Antibody Fv design against Activity-regulated cytoskeleton associated protein 1

The binder covered a mostly helical surface of Activity-regulated cytoskeleton associated protein 1, where charged side chains lay among hydrophobic ones, bordered by loops. All structures and binding outcomes here were predicted by computation, and none was measured.

Target sequence: SGSGKPAYQIYMEFFQNKQDDHDPIDTFVIQKRALLAQLPSGRHDEETELDLLFGLLNIKYRKHISRHSVHTFKDLLEQGRIIEHNNQED

Starting Fv: VH: QVQLQQSAAELARPGASVKMSCKASGYTFTNAYMHWIKQRPGQGLEWIGYINPKTGIIEYNQKFRDKTTLTADKSSSTAYMQLSSLTSEDSAVYYCARELSERSPLDYWGQGTLVTVSA VL: QAVVTQESALTTSPGETVTLTCRSSTGAVGALYTANWVQEKPDHLFTGLIGGTINRIPGVPARFSGSLIGDKAALTITGAQTEDEAIYFCALTDQLTTVFGGGTKLTVL

Predicted structure:
């Protein structure tokens, strides 16, 4: 529908679930960013969206990816995909 | 102030390879992504891929994965694209374009490098 | 692979407001894709206008704005000028990959 949720409800849904052990980083990021896209336009810049999302990442990513090394979602996805590839080789 | 200077036009035979360059100035080369785009007459624009000069990590359009090789030289602030196994379909103008951030993608473009493949 | 569709041509007059649209065959802009707008002027002169669907790139005139209309991206030129006659490409980005539309030729008479 065209009716929008209030911002507080979008944030509640956003923070409700962390990334599950089997949830690929691409899927997790697109789902969470789709929620943030329902907010009023321009509410958050990319750094802020990264701040909101980073703590929700599964520990297997967070222990190897420094938040300070990531300035864009491209940075995050690149590093996350490398972690997934390395885990598959194990 | 931001400038992307591309290398001169190339004339090549089928089956050969060409390597073109895109020299960046006016910004910190490793702080932005470099995209490559193909323009054939009447075909519009095709995205080839990008390289992250900081890491060397590349994302290709699948169509171009076996055709192109993207590299970057941090010390000279230059991105490179090599086209291999040339055919007449590779005749086009090729552009480099900078992405500073998600909010400023493809903001500055090079002047283009014409590649002509003829027998 | 997604097909990105734009109007092939539009005509406007100086001072008028014109809106160009951009849609994907595989999903809504804003949910799955961000939209970027690029201007091509004669002799292959390309410049970026809009990134992240709504963000005017620094240095771009204020008459250019990006927005969503339903599931499409839109580029609006408010008070078109004769120098705005150009080809406008939409580029839709699905995380790391980008697909260009066919471009819209804007004529300003």
């Amino acid at each position: 529908s065209g009716s929008g949720k209030p911002a507080y409800q979008i944030y509640m849904e956003f923070f409700q679930n962390k990334q599950d052990d089997h949830d690929p980083i691409d899927t997790f990021v697109i789902q969470k960013r789709a929620l943030l896209a329902q907010l009023p336009s321009g509410r958050h810049d990319e750094e802020t969206e990264l701040d909101l999302l980073f703590g929700l990442l599964n520990i297997k990513y967070r222990k190897h990816i420094s938040r300070h090394s990531v300035h864009t979602f491209k940075d995050l996805l690149e590093q996350g995909r490398i972690i997934e590839h390395n885990n598959q080789e194990d | 102030q931001v400038q992307l200077q591309q290398s001169a036009a190339e004339l090549a035979r089928p089956g050969a390879s060409v390597k073109m360059s895109c020299k960046a100035s006016g910004y910190t080369f490793t702080n932005a992504y470099m995209h490559w785009i193909k323009q054939r007459p009447g075909q519009g624009l095709e995205w080839i891929g990008y390289i992250n000069p900081k890491t060397g990590i590349i994302e290709y359009n699948q169509k171009f994965r076996d055709k192109t090789t993207l590299t970057a030289d941090k010390s000279s602030s230059t991105a490179y694209m090599q086209l291999s196994s040339l055919t007449s379909e590779d005749s086009a103008v090729y552009y480099c374009a900078r992405e500073l951030s998600e909010r400023s993608p493809l903001d500055y473009w090079g002047q283009g490098t014409l590649v002509t493949v003829s027998a | 692979q997604a097909v990105v569709t734009q109007e092939s041509a539009l005509t406007t007059s100086p001072g008028e407001t014109v809106t160009l649209t951009c849609r994907s065959s595989t999903g809504a802009v804003g949910a799955l894709y961000t939209a970027n707008w690029v201007q091509e002027k004669p002799d292959h002169l390309f410049t970026g206008l809009i990134g992240g669907t709504i963000n005017r790139i620094p240095g771009v005139p204020a008459r250019f704005s990006g927005s969503l209309i339903g599931d499409k991206a839109a580029l609006t030129i408010t008070g078109a000028q004769t120098e705005d006659e150009a080809i406008y490409f939409c580029a839709l980005t699905d995380q790391l990959t980008t697909v260009f539309g066919g471009g819209t030729k804007l004529t300003v008479l």

Binder residues are marked HC (heavy chain) or LC (light chain), and unmarked residues are the target's. Numbering is sequential along each chain. Each round mutated the template, the best design up to that point.

Round 1. In the HC p.Tyr50Leu + HC p.Ser101Lys variant, predicted binding was far weaker than in the template, with no reliable pose. HC Tyr50 in CDR-H2 had lain against Lys74 and hydrogen-bonded to Glu78, a bond leucine cannot make. HC Ser101 had no stable contact, but its replacement may also have contributed.

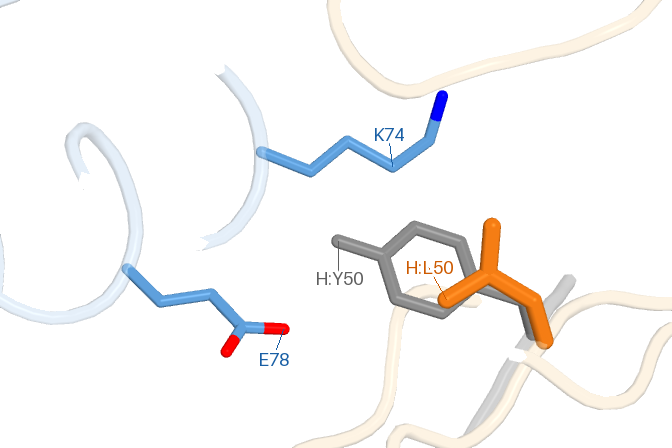
HC p.Tyr50Leu beside Lys74 and Glu78, with the old side chain gray, the new one orange and target residues blue. The close-ups each come from a single predicted structure, whose polar contacts are dashed; the text counts only contacts that most of the models share.

Round 2. With HC p.Tyr33His + HC p.Ile57Val, the modelled binder performed about like the template, which was retained. In CDR-H1, HC His33 still packed against Lys74 and traded the tyrosine's hydrogen bonds with Thr72 and Asp75 for one with Glu78, perhaps compensating. The shorter HC Val57 kept Glu78 but lost Ile82.

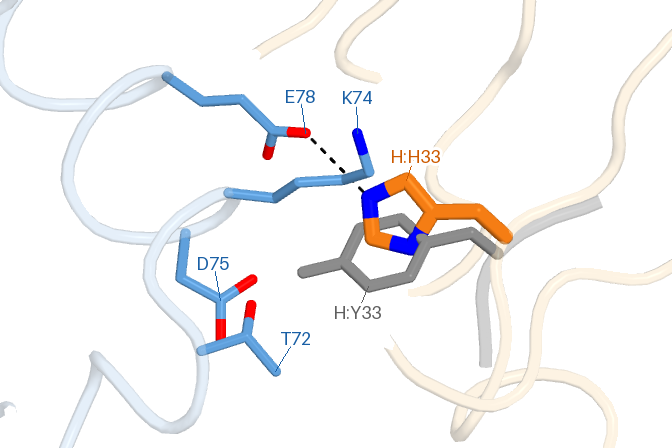
HC p.Tyr33His with Thr72, Lys74, Asp75 and Glu78.

Round 3. Against the template, HC p.Tyr33Trp + HC p.Glu99Trp was predicted to give a much poorer binder, which could not be placed with confidence. The pair removed a hydrogen-bonding hydroxyl and the CDR-H3 salt bridge to Lys74. Two bulky indoles may also have crowded that lysine.

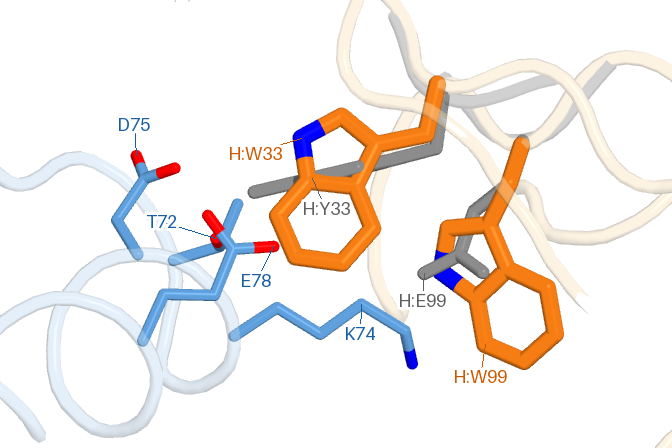
HC p.Tyr33Trp + HC p.Glu99Trp overlaid on the template's pose, with Thr72, Lys74, Asp75 and Glu78.

Round 4. In the LC p.Gln95Tyr variant, computed binding was far weaker, and no dependable pose emerged. In CDR-L3, LC Gln95 had hydrogen-bonded to Asp26, nestled against Ile30 and Leu77, and bonded to Lys74 through backbone. A rigid ring probably did not fit where the slender amide had.

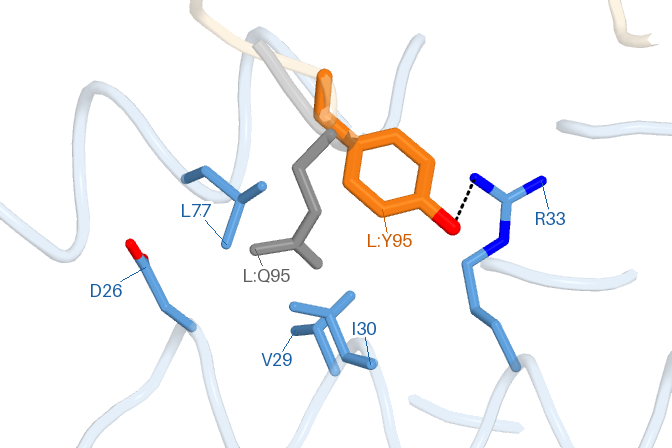
LC p.Gln95Tyr with Asp26, Ile30 and Leu77.

Round 5. With HC p.Tyr33Ser + HC p.Arg103Tyr, the binder was predicted to underperform the template badly, and its placement was uncertain. Serine lacked the ring that had covered Lys74. HC Arg103 in CDR-H3 had bonded to the His44 backbone and rested on Asp45, an acidic neighborhood likely to suit a positive charge. Either loss could have mattered.

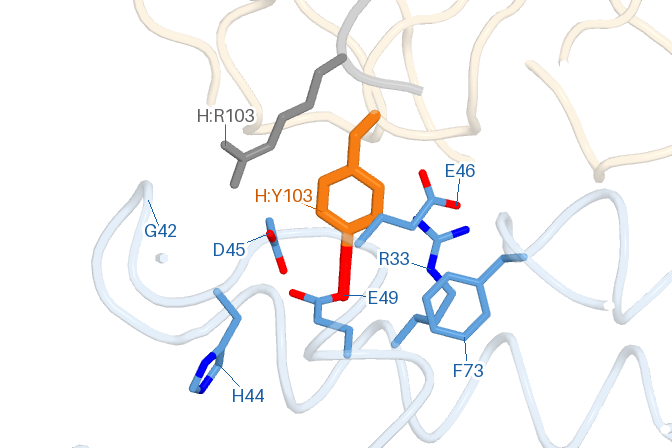
HC p.Arg103Tyr near His44, Asp45, Glu46 and Glu49.

Round 6. Against the template, LC p.Gly30Asp + LC p.Asp94Tyr was predicted to make a better binder, and both mutations were carried forward. LC Asp94 had no lasting contact, whereas LC Tyr94 laid its ring against the hydrophobic Ile30. LC Gly30 had grazed Ala37, and the aspartate held no stable contact. The new packing was the likelier cause, though it was not tested alone.

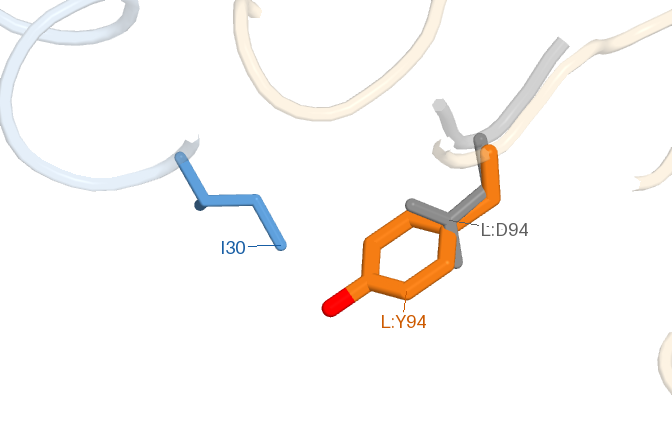
LC p.Asp94Tyr beside Ile30.

Round 7. In the HC p.Arg103Thr + LC p.Thr93Gln variant, modelled binding was weaker than in the template. HC Arg103 had only brushed Gly42, His44 and Asp45 in this template, and threonine lost even that. LC position 93 skimmed Lys74 before and after, while HC Tyr50 gained packing on Glu78. Removing a positive charge near an acidic loop may explain the decline.

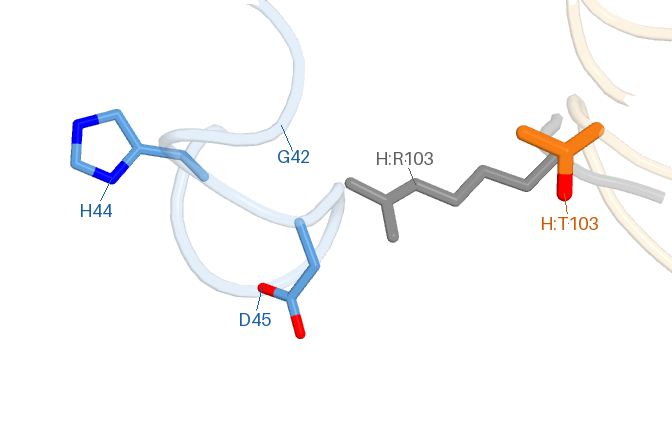
HC p.Arg103Thr with Gly42, His44 and Asp45.

Round 8. With HC p.Thr55Tyr + HC p.Glu102Asp, the modelled binder fell far below the template and had no trustworthy pose. HC Glu102 had formed a salt bridge with Arg33 while pressed against the like-charged Glu46. Aspartate kept the charge with less reach, and the tyrosine added bulk where HC Thr55 had just touched Glu78. Their effects could not be separated.

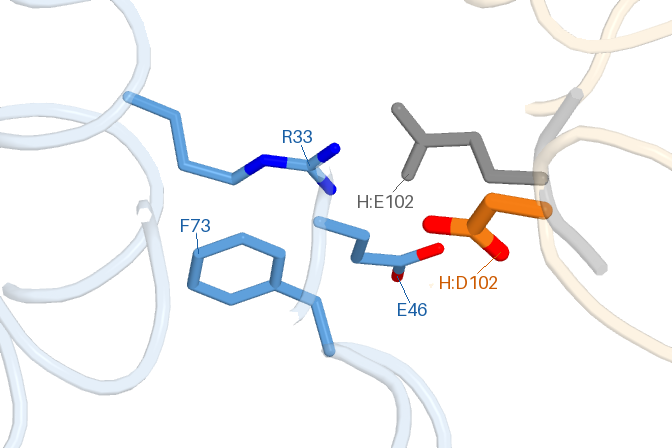
HC p.Glu102Asp with Arg33, Glu46 and Phe73.

Round 9. Against the template, HC p.Glu99Ser + LC p.Gln95Glu was predicted to leave a much poorer binder, without a settled pose. Serine gave up the salt bridge to Lys74. Glutamate replaced an amide that had hydrogen-bonded to the side chain and backbone of Asp26, probably setting acid against acid.

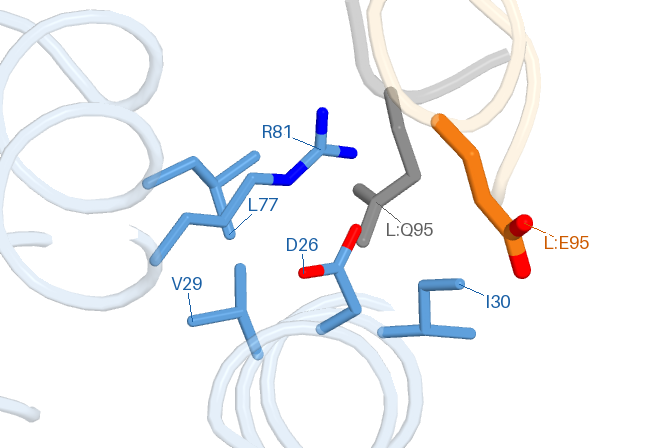
LC p.Gln95Glu overlaid on the template's pose, with Asp26, Ile30 and Leu77.

Round 10. In the HC p.Ser101Asn + LC p.Ile54Phe variant, predicted binding was stronger, and this became the template. HC Asn101 lightly touched Glu46 and Thr72, where serine had no regular partner. In CDR-L2, LC Phe54 packed against Ser41, which isoleucine had only grazed. Either larger side chain could have helped by filling a gap.

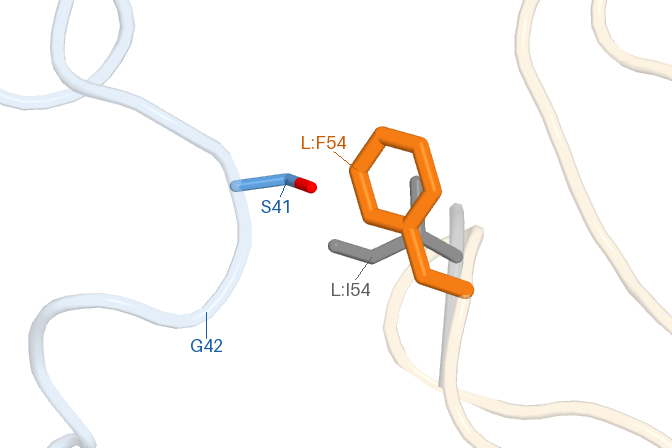
LC p.Ile54Phe with Ser41 and Gly42.

Round 11. With HC p.Pro105Gln, the binder was computed to underperform the template by a wide margin. Neither residue held a contact with the target, yet HC Glu102 lost its Arg33 salt bridge and its backbone hydrogen bond with Glu46. HC Asn52 lost packing on Glu78, although LC Ala31 gained some on Ala37. The proline's rigidity had probably held CDR-H3 in shape.

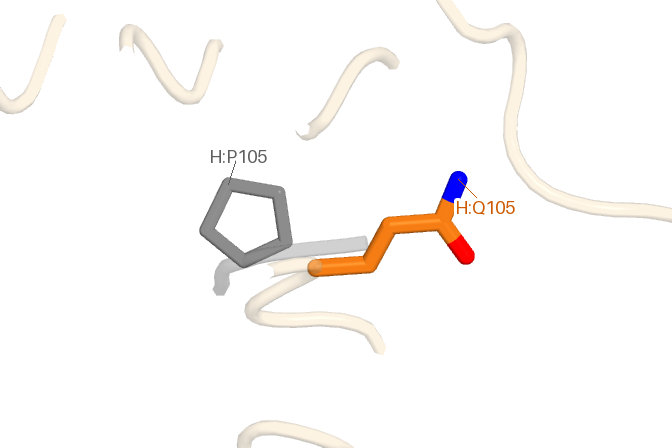
HC p.Pro105Gln, with no target residue near enough to be drawn.

Round 12. Against the template, HC p.Glu102Tyr + LC p.Phe54Asn was predicted to give a better binder, and both mutations were kept. HC Tyr102 gave up the Arg33 salt bridge but packed against Arg33, Glu46 and Phe73 and hydrogen-bonded to Glu49. HC Arg103 gained a salt bridge to Glu49. LC Asn54 only skimmed Ser41, HC Ile57 lost Ile82, and LC Gln95 traded its Leu77 contact and its bond to the Asp26 backbone for packing on Asp26. A neutral ring, free of repulsion from Glu46, plausibly outweighed the losses.

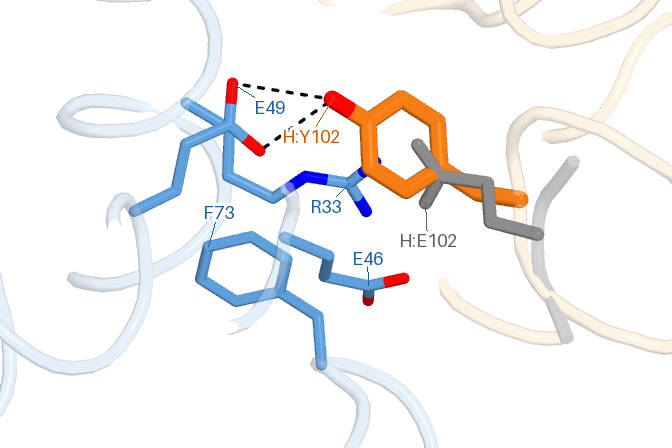
HC p.Glu102Tyr with Arg33, Glu46, Glu49 and Phe73.

Round 13. In the HC p.Asn52Ala + LC p.Tyr94Thr variant, modelled binding was far weaker. HC Asn52 had packed against and hydrogen-bonded to Glu78, which alanine scarcely reached. LC Thr94 lost the tyrosine's contact with Ile30, and LC Leu32 came off Ile30 too. The smaller side chains apparently loosened both chains' hold.

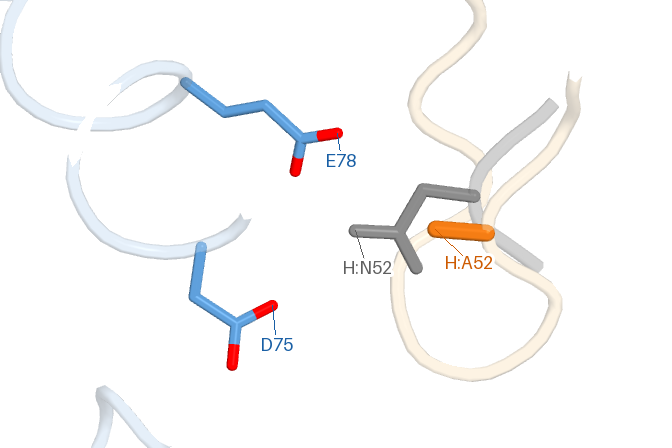
HC p.Asn52Ala with Asp75 and Glu78.

Round 14. With LC p.Leu32Asp + LC p.Leu96Tyr, the binder was predicted to fall far short of the template, and no convincing pose was found. Aspartate put a charge where LC Leu32 had covered Ile30. LC Leu96 had fitted among Lys74, Leu77 and Arg81, a space possibly too tight for tyrosine.

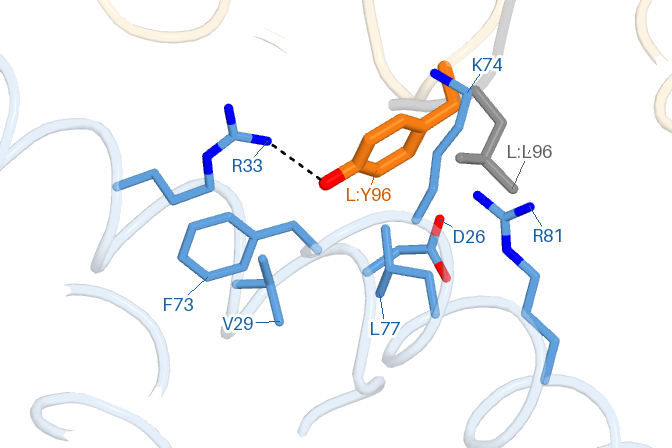
LC p.Leu96Tyr with Lys74, Leu77 and Arg81.

Round 15. Against the template, HC p.Tyr102Pro + LC p.Leu32Trp was predicted to make a much poorer binder, with an unresolved pose. Proline removed the ring packing and the hydrogen bond to Glu49, and may have bent CDR-H3. Tryptophan, though hydrophobic, may have been too large for the leucine's place on Ile30.

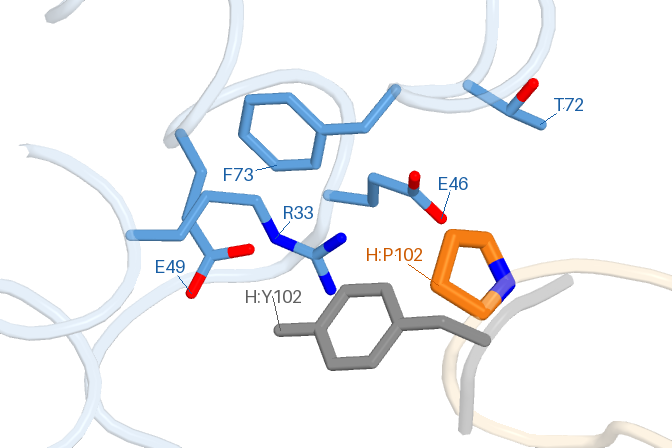
HC p.Tyr102Pro overlaid on the template's pose, with Arg33, Glu46, Glu49 and Phe73.

Round 16. In the HC p.Asn52Lys + HC p.Glu59Asp variant, computed binding was far weaker, and the pose was unreliable. Lysine complemented Glu78 in charge but was perhaps too long to replace the asparagine's close hydrogen bond. Aspartate may have been too short to keep the salt bridge from HC Glu59 to Arg81.

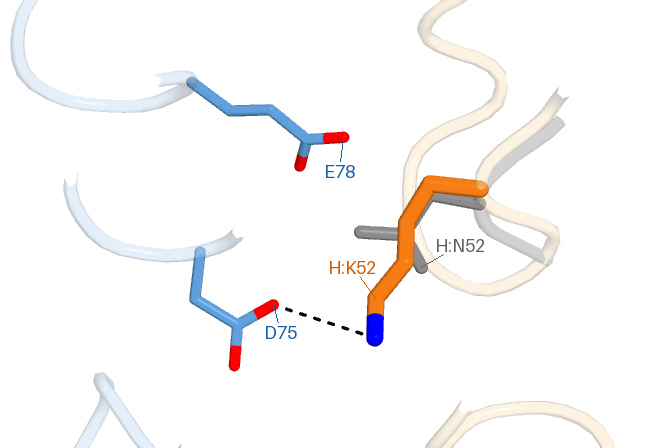
HC p.Asn52Lys with Asp75 and Glu78.

Round 17. With LC p.Ala31Phe, the modelled binder outperformed the template, and the mutation was kept. In CDR-L1, alanine had packed only on Ala34, while the ring spread across Ala34, Ala37 and Gln38. LC Leu32 gained packing on Gln31 and Ala34, and LC Gln95 on Ile30. The target's small alanines probably left a flat, nonpolar face that suited a ring.

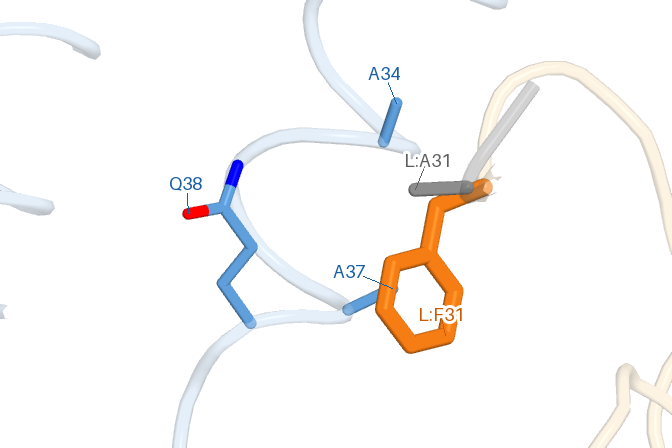
LC p.Ala31Phe with Ala34, Ala37 and Gln38.

The round 17 design was the best overall, with a confidently modelled interface and far better predicted binding than the start. It carried HC p.Ser101Asn + HC p.Glu102Tyr + LC p.Gly30Asp + LC p.Ala31Phe + LC p.Ile54Asn + LC p.Asp94Tyr.

Final Fv: VH: QVQLQQSAAELARPGASVKMSCKASGYTFTNAYMHWIKQRPGQGLEWIGYINPKTGIIEYNQKFRDKTTLTADKSSSTAYMQLSSLTSEDSAVYYCARELNYRSPLDYWGQGTLVTVSA VL: QAVVTQESALTTSPGETVTLTCRSSTGAVDFLYTANWVQEKPDHLFTGLIGGTNNRIPGVPARFSGSLIGDKAALTITGAQTEDEAIYFCALTYQLTTVFGGGTKLTVL

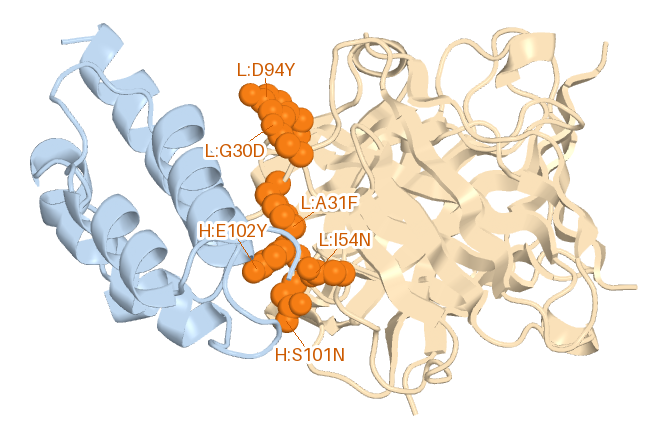
The final complex, with the target pale blue, the binder pale orange and side chains that differ from the start as orange spheres.

The predictions favored hydrophobic cover for the helix from Ile30 to Gln38, supplied by LC Phe31, LC Leu32 and LC Tyr94. The mixed patch of Arg33, Glu46, Glu49 and Phe73 suited a neutral, hydrogen-bonding ring at HC 102, with HC Arg103 pairing with Glu49.

Along the helix from Lys74 to Arg81, they favored keeping matched polar partners: HC Glu99 for Lys74, HC Lys54 for Asp75, HC Glu59 for Arg81, and HC Tyr50 and HC Asn52 for Glu78. HC 33 accepted a polar ring, tyrosine or histidine. LC Leu96 covered Leu77, and the slim, neutral LC Gln95 sat by Asp26 and Ile30.

The clearest changes to avoid were a bulky ring at LC 95 and replacing HC Pro105, which mattered without touching the target. Paired mutations also argued, less directly, against placing an acid by Asp26 or Ile30, shortening salt-bridge partners, or stripping the hydrogen bonds to Glu78.